# Designing a minibinder against a TetR-family repressor from Kutzneria

A histidine, able both to pack against aromatic rings and to form hydrogen bonds, lies beside a glutamate and a strip of hydrophobic residues on a TetR-family transcriptional repressor from Kutzneria. A 66-residue minibinder was varied against this site, each trial building on the best design so far. Every structure and binding outcome described here was computed, and none was measured.

Target sequence, possibly a single domain: MTRPLRADSERTMRAILDAANQVLAENPAATLQQIADAAGVARTTVHRRFASREALMEALVLDMLAQLEAVIDDSRPETAPPLVALHELSAGYITVKGRWRLTDVHPTEFEHGEAIERIKARNRALFQRLADTGTIAPDTDLEWAVRVFFALLHEAIERRAVTGNSPDTLAALVTSTLVGGLRGV

Starting binder: SRRRRLEEDFRRKARQFIYYFFEFGMPPSELEDLVDFLVDRFPDLDPEDIRRLVYALYAYFLLNPR

Structure prediction before any mutation:
Amino acid sequence: MTRPLRADSERTMRAILDAANQVLAENPAATLQQIADAAGVARTTVHRRFASREALMEALVLDMLAQLEAVIDDSRPETAPPLVALHELSAGYITVKGRWRLTDVHPTEFEHGEAIERIKARNRALFQRLADTGTIAPDTDLEWAVRVFFALLHEAIERRAVTGNSPDTLAALVTSTLVGGLRGV
Amino acid sequence: SRRRRLEEDFRRKARQFIYYFFEFGMPPSELEDLVDFLVDRFPDLDPEDIRRLVYALYAYFLLNPR
């Protein structure tokens, strides 16, 4: 035995979640067996870790939300220069959301709602900070600004799939487009 | 090499972030916050080298606006 059993368990979990993301995007009706095959593990391994397909879907959603929160953390939204934070948030969201293949996510538990609400609040706080520092017009409709931000991110993800542009390149485009349009001209 | 790619990534980010100072009028008082952000993001690089590049880029853009 060359590795701790816990490390093998974590790699197995990652493999299952990554396979689920890929397989369910192409085939929403995919079975646990098909996901296990794609992950390179036995069906019994998947079943032991997840009581049902719904439990696997819930774990996949929670994992993606955790990755989005890590992106927010890494952007340093309270301390970095506001445009640096916005750029880094954009690049991270493009990366994580671009790997997320499942668009029909339906929250079935309170835990999904809490993570989603935390993410929304942190996004809004950054835009409030952009307004407070004069980076965008102080009377900017922040609800509108955040919605436009996510619309631009969606377009950036589509463009990345077609052009192969890096998340940094696309983040610069999103940042410049958003801030240039919101300076009050 | 991995080290070379890291340094290239750092330089690319630093140039982009300094560009924001000039394109969108970010105040020079935020340069220290940028240095702090880059030091945190690139822990394997010497913080003094990071600071020197940030201020050198800022000075370059002052003299060569685009």
């Amino acid at each position: 035995m060359t590795r701790p059993l816990r490390a093998d368990s974590e790699r197995t979990m990652r493999a299952i979640l990554d396979a689920a993301n890929q397989v369910l995007a192409e085939n929403p009706a995919a079975t646990l067996q098909q996901i296990a095959d794609a992950a390179g593990v036995a069906r019994t391994t998947v079943h032991r870790r997840f009581a049902s397909r719904e439990a696997l879907m819930e774990a996949l959603v929670l994992d993606m939300l955790a990755q989005l929160e890590a992106v927010i953390d890494d952007s340093r939204p309270e301390t970095a220069p506001p445009l640096v934070a916005l750029h880094e948030l954009s690049a991270g969201y493009i990366t994580v959301k671009g790997r997320w293949r499942l668009t029909d996510v339906h929250p079935t538990e309170f835990e999904h709602g809490e993570a989603i609400e935390r993410i929304k609040a942190r996004n809004r706080a950054l835009f409030q900070r952009l307004a407070d520092t004069g980076t965008i017009a102080p009377d900017t409709d922040l609800e509108w600004a955040v919605r436009v931000f996510f619309a631009l991110l969606h377009e950036a993800i589509e463009r990345r799939a077609v052009t192969g542009n890096s998340p940094d390149t696309l983040a610069a485009l999103v940042t410049s487009t958003l801030v240039g349009g919101l300076r009050g001209v | 090499s991995r080290r070379r790619r890291l340094e290239e990534d750092f330089r690319r980010k630093a140039r982009q972030f300094i560009y924001y100072f000039f394109e969108f009028g970010m105040p020079p008082s935020e340069l220290e916050d940028l240095v702090d952000f880059l030091v945190d993001r690139f822990p394997d690089l010497d913080p003094e080298d990071i600071r020197r590049l940030v201020y050198a880029l800022y000075a370059y853009f002052l003299l060569n606006p685009r």

Initially, the binder's first helix laid Phe17, Tyr20 and Phe24 along a target surface including Leu83, Val84, His87 and Val179. Its second helix ran past the target's Arg76–Pro81 loop.

## The charged edge around Glu88

In trial 1, the predicted binding verdict on R12H/Q16M/F37V/R41Q was strongly unfavorable. Binder Phe37 had spanned the target's Ser75, Arg76, Ala80, Val84 and Glu88, whereas the smaller valine reached only Ala80 and Val84. His12 lost arginine's salt bridge to target Asp168. Gln41 hydrogen-bonded to Glu88 but gave up both the salt bridge there and a bond to the Asp74 backbone. These losses probably outweighed Met16's closer contact with target His87.

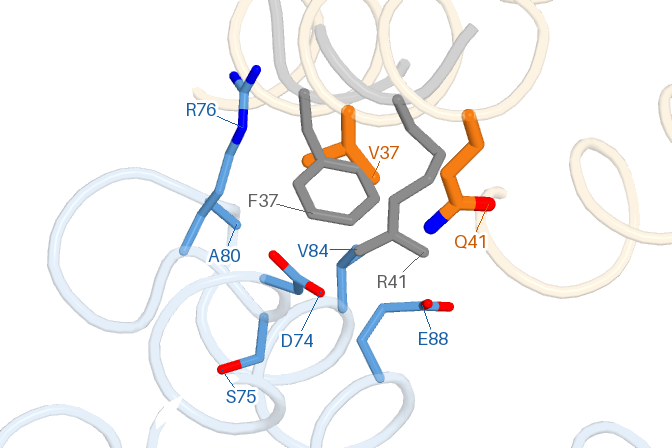
F37V/R41Q near target Asp74, Arg76, Val84 and Glu88, with old side chains gray, new ones orange and target residues blue. Here and below, any dashes link polar atoms that lie close in one sampled model; the text counts only contacts that most of the models share.

Trial 2, K13S/Y20M/D33V, was predicted to give a far worse binder. The variant could not be placed reliably, leaving its contacts unknown. Serine lacked the charge with which binder Lys13 had paired with target Glu88 and Asp168, and methionine lacked the hydroxyl that Tyr20 had offered His87. Valine replaced Asp33, which had rested against target Pro81.

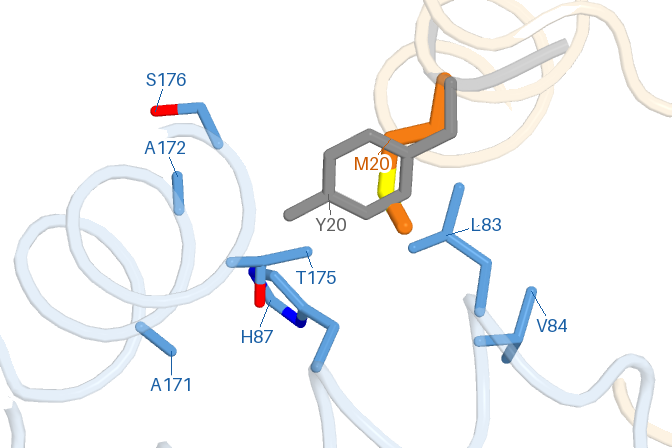
Y20M beside target Leu83, His87 and Thr175.

With D9E/K13E/F37Y, in trial 3, the target was expected to be held much more weakly. No dependable pose emerged. Binder position 9 had made no steady contact, and Tyr37 added only a hydroxyl, but Glu13 reversed a charge facing two target carboxylates, making repulsion a plausible contributor.

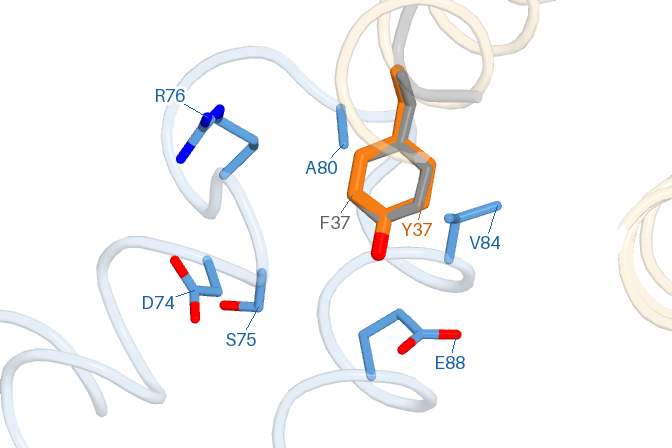
F37Y beside target Ser75, Arg76, Val84 and Glu88.

Compared with the best design so far, the binder carrying Y20I/D33H/F37W/R41N in trial 4 showed a large loss of predicted affinity. Its placement was uncertain. It had surrendered the Tyr20 ring and the Arg41 charge while bringing bulkier groups toward the target loop, and these effects could not be separated.

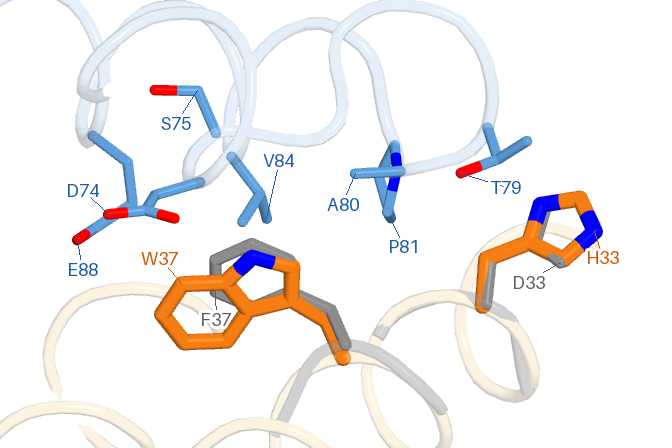
F37W/D33H near target Ala80, Pro81 and Val84.

## The face around His87

For Y20K/D33H/L34V, in trial 5, the computed verdict was strongly unfavorable, and the complex could not be modelled with confidence. Binder Tyr20 had lain against target Leu83, His87 and Thr175, a setting likely to suit a ring better than a flexible, charged lysine. Leu34 had only grazed target Pro81 and Val84.

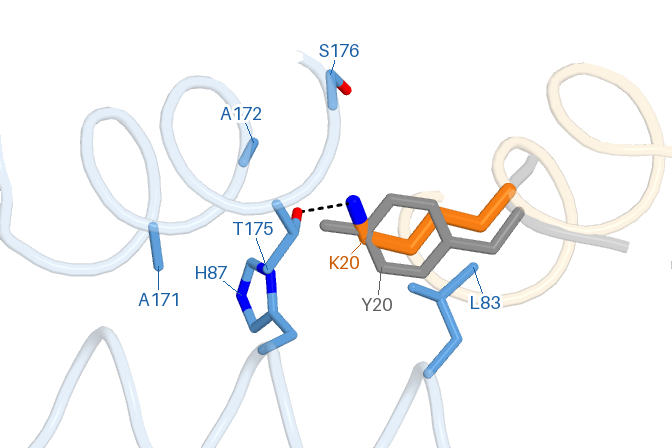
Y20K beside target Leu83, His87 and Thr175.

Trial 6, F17I/Y20Q/R41H, yielded what was predicted to be a much poorer binder. No trustworthy pose was available, but both binder rings that had touched target His87 were gone, along with Arg41's dependable charge. Glutamine could form hydrogen bonds, though it offered less surface than tyrosine.

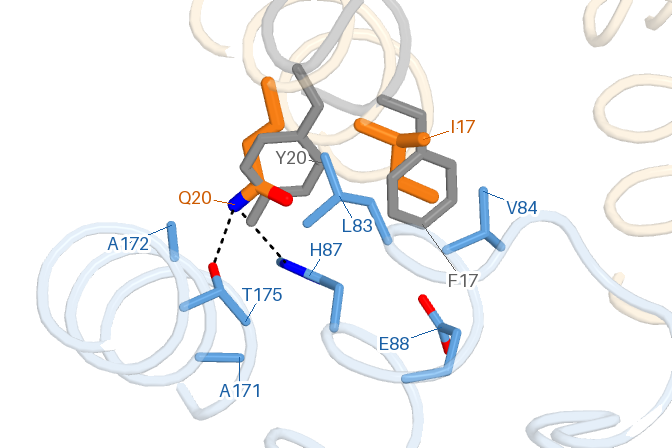
Y20Q/F17I near target Leu83, Val84, His87 and Glu88.

Had F17M/Y20W/E30D/F37R been adopted in trial 7, the modelled hold on the target would have been far weaker. The binding geometry remained unresolved. Trp20 kept an aromatic ring but altered its size and hydrogen-bonding geometry, while Arg37 put a charge where phenylalanine had covered target Ala80 and Val84. Met17 removed another ring, and Asp30 shortened the side chain facing target Pro81.

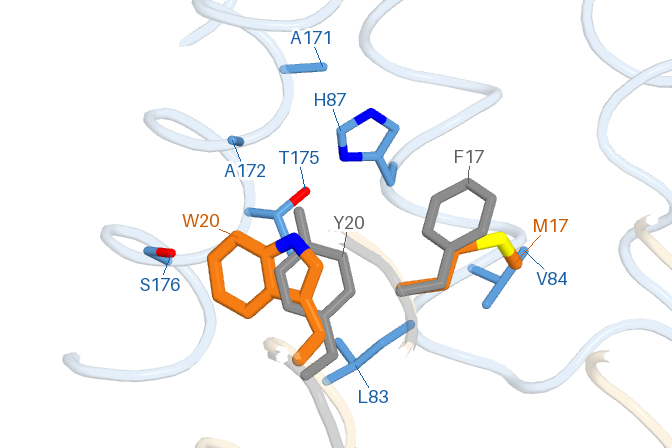
Y20W/F17M laid onto the earlier design's pose, near target Leu83, Val84 and His87.

Relative to the best design so far, K13R/Y20S/F37E in trial 8 brought a steep fall in predicted affinity. The model settled on no reliable arrangement. Arg13 preserved the positive charge, but Ser20 and Glu37 removed broad aromatic surfaces, and Glu37 may also have been repelled by target Glu88.

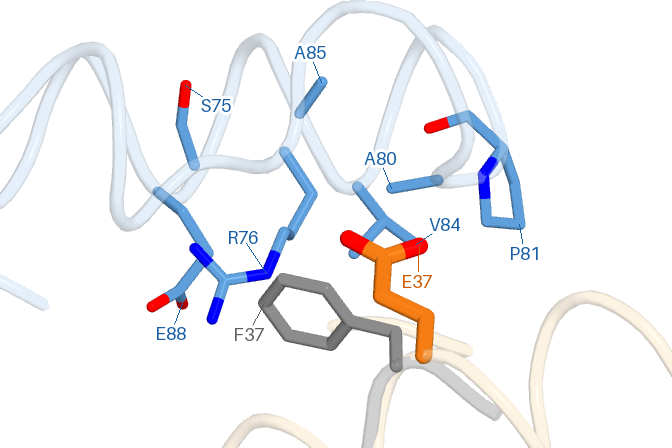
F37E laid onto the earlier design's pose, near target Arg76, Val84 and Glu88.

The predicted verdict on F17Y/D40A/R41K, in trial 9, was favorable, and all three substitutions were carried forward. Binder Tyr17 retained phenylalanine's contacts with target Val84, His87 and Glu88 and added a hydrogen bond to Glu88. Lys41 kept the Glu88 salt bridge and lay against that residue, but lost the Asp74 bond. Ala40 exchanged a salt bridge with target Arg76 for simple packing. Elsewhere, binder Leu34 settled against Val84, while Glu23 and Phe24 lost touch with target Arg183. The added bond to Glu88 was a plausible, though not isolated, source of the gain.

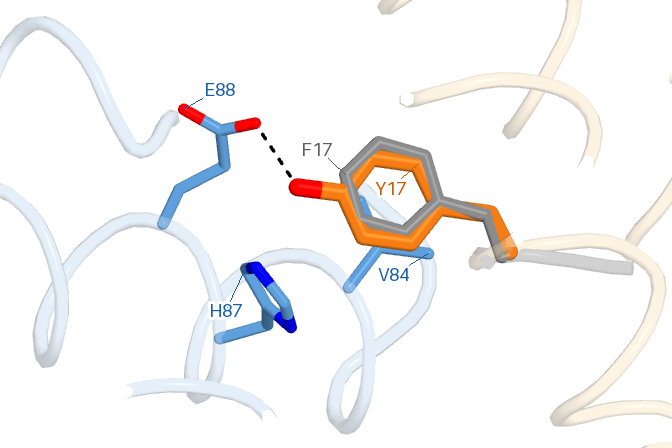
F17Y beside target Val84, His87 and Glu88.

## The flanks at Pro81 and Val179

Trial 10, F24K/E30W/L34F, gave a binder predicted to be worse. Binder Phe24 had covered target Leu83, Ser176 and Val179; lysine kept Leu83 and hydrogen-bonded to Ser176 but lost Val179. Trp30 extended from target Pro81 to Pro82 and Thr133, and Phe34 added Pro81, while binder Phe37 lost Ser75. The extra bulk apparently did not make up for the lost hydrophobic cover, or was itself unhelpful.

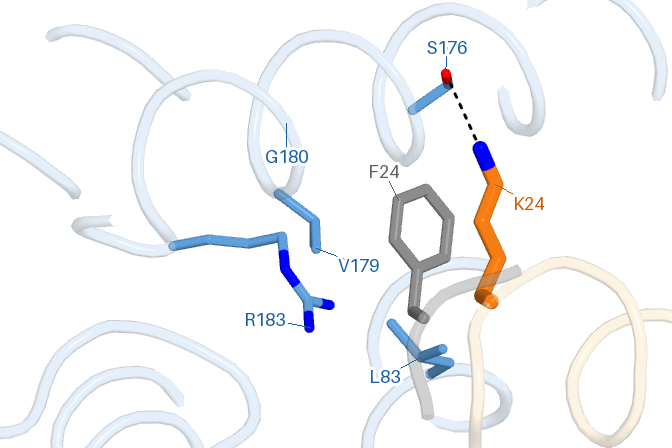
F24K beside target Leu83, Ser176 and Val179.

With A14S/R15E/E30Q, in trial 11, the target was expected to be held more tightly, and this became the best design so far. Binder positions 14 and 15 made no steady target contact before or after, and Gln30 met target Pro81 as glutamate had. The contacts did not explain the gain.

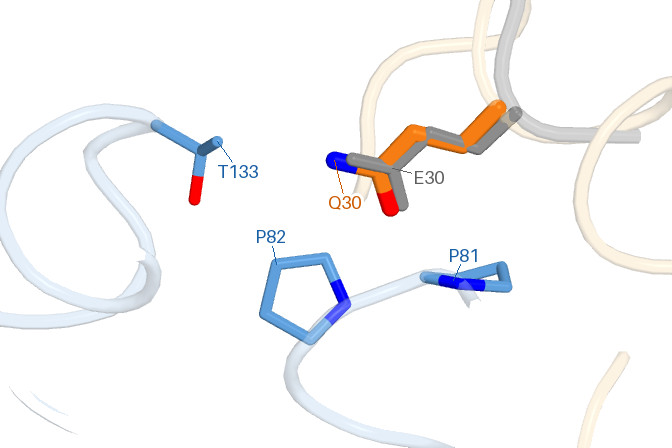
E30Q near target Pro81, Pro82 and Thr133.

## The two helices across Val84

Against the best design so far, K13D/Q16Y/Y17F/F37T in trial 12 showed a large loss of computed affinity. No credible pose was obtained. Asp13 placed a negative charge where lysine had paired with target Glu88 and Asp168, Phe17 removed the hydroxyl bonded to Glu88, and Thr37 shrank a broad contact. Tyr16 enlarged a residue that had only brushed target His87.

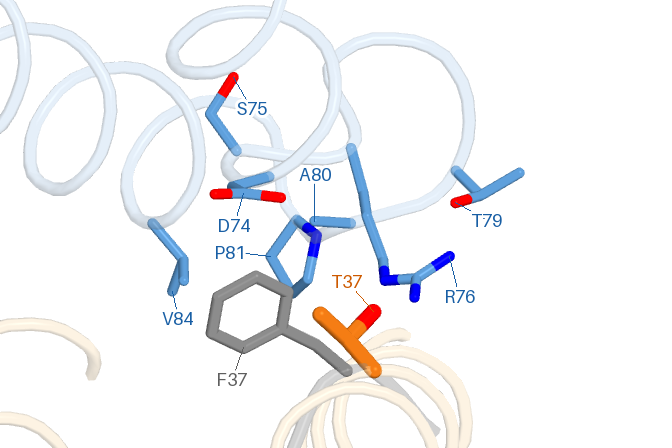
F37T laid onto the earlier design's pose, near target Ser75, Arg76, Ala80 and Val84.

For K13I/D33W/F37Y/A40V, in trial 13, the predicted verdict was strongly unfavorable. The binder's position was again doubtful. Ile13 could form no salt bridges, and the other substitutions all enlarged residues facing the target loop, possibly crowding it.

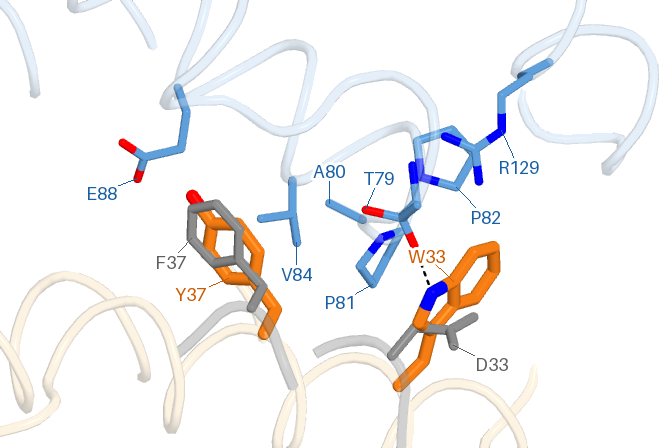
F37Y/D33W near target Ala80, Pro81, Val84 and Glu88.

Trial 14, F24Y/E32D/A56S/L63E, was predicted to give a better binder and was carried forward. Binder Tyr24 preserved the ring's contacts with target Leu83, Ser176 and Val179, while the other substituted positions made no steady contact. Tyrosine was evidently accommodated, but no new interaction accounted for the improvement.

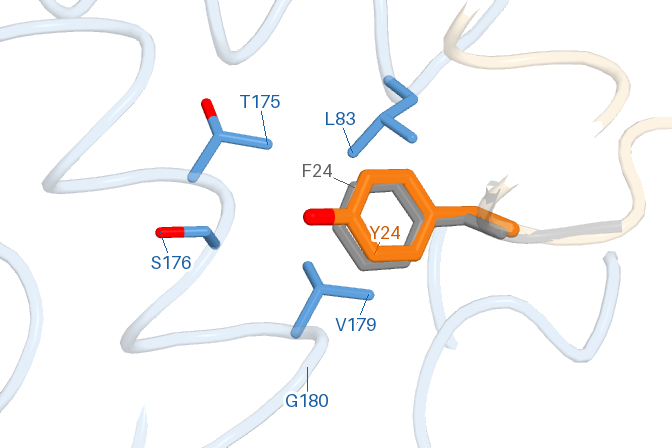
F24Y beside target Leu83, Ser176 and Val179.

Had E23Y/Q30E/F37Y been adopted in trial 15, the modelled hold would have been weaker. Binder Tyr23 merely skimmed target Val185, Glu30 still met Pro81, and position 37 lost Ser75 on becoming tyrosine. Although Tyr24 gained target Thr175, Lys13 lost its bridge to Asp168 and Lys41 lost Glu88 altogether. Disruption of these charge pairs may have explained the decline.

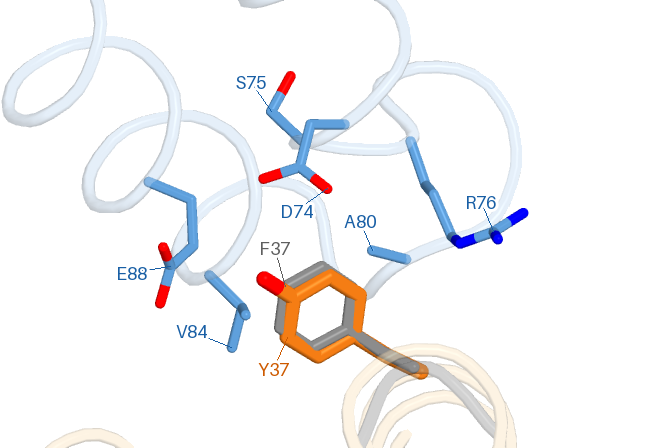
F37Y beside target Ser75, Arg76, Val84 and Glu88.

Compared with the best design so far, Q30F/L34I/A40R in trial 16 showed a large loss of predicted affinity. Binder Arg40 still touched target Arg76 but brought like charges together, a likely penalty. Phe30 added target Pro82, whereas Ile34 largely gave up leucine's contact with Val84. Binder Tyr17 lost His87, and close packing against Glu88 shifted from Lys41 to Lys13.

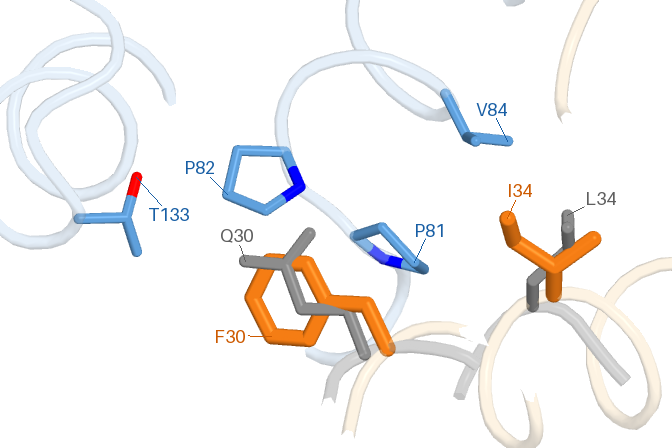
Q30F/L34I near target Pro81, Pro82 and Val84.

## What the target wants from a binder

The best design overall came from trial 14 and combined F17Y/D40A/R41K, A14S/R15E/E30Q and F24Y/E32D/A56S/L63E. Its predicted binding was far better than that of the start, and its interface was modelled with confidence.

Final binder: SRRRRLEEDFRRKSEQYIYYFFEYGMPPSQLDDLVDFLVAKFPDLDPEDIRRLVYSLYAYFLENPR

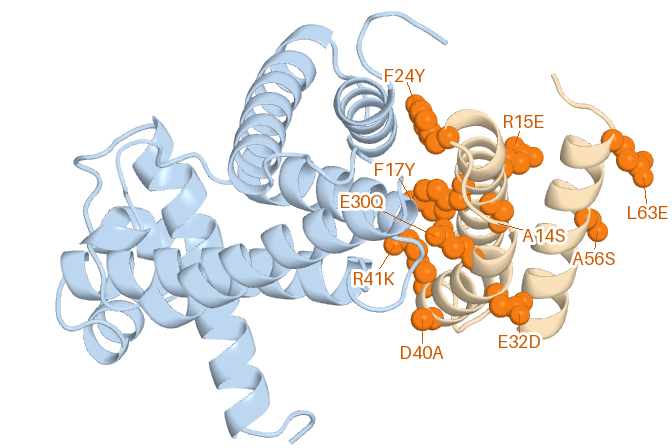
The final complex, with the target pale blue, the binder pale orange and side chains that differ from the start as orange spheres.

The predictions favored an aromatic core on the binder: Tyr17 bonded to target Glu88, Tyr20 bonded to His87, Tyr24 over Leu83 and Val179, and Phe37 across Ala80 and Val84. Lys13 and Lys41 supplied positive charge for Glu88, with Lys13 also reaching Asp168. Modest side chains suited the remaining sites, with Gln30 and Asp33 at target Pro81, Leu34 at Val84 and Ala40 at Arg76.

The predictions disfavored acidic residues at binder position 13, positive charge facing target Arg76, and large rings directed at Pro81. Every variant that replaced Lys13, Tyr20 or Phe37, even conservatively, was predicted to bind less well. Because substitutions always came in groups, these preferences remained inferences about individual residues.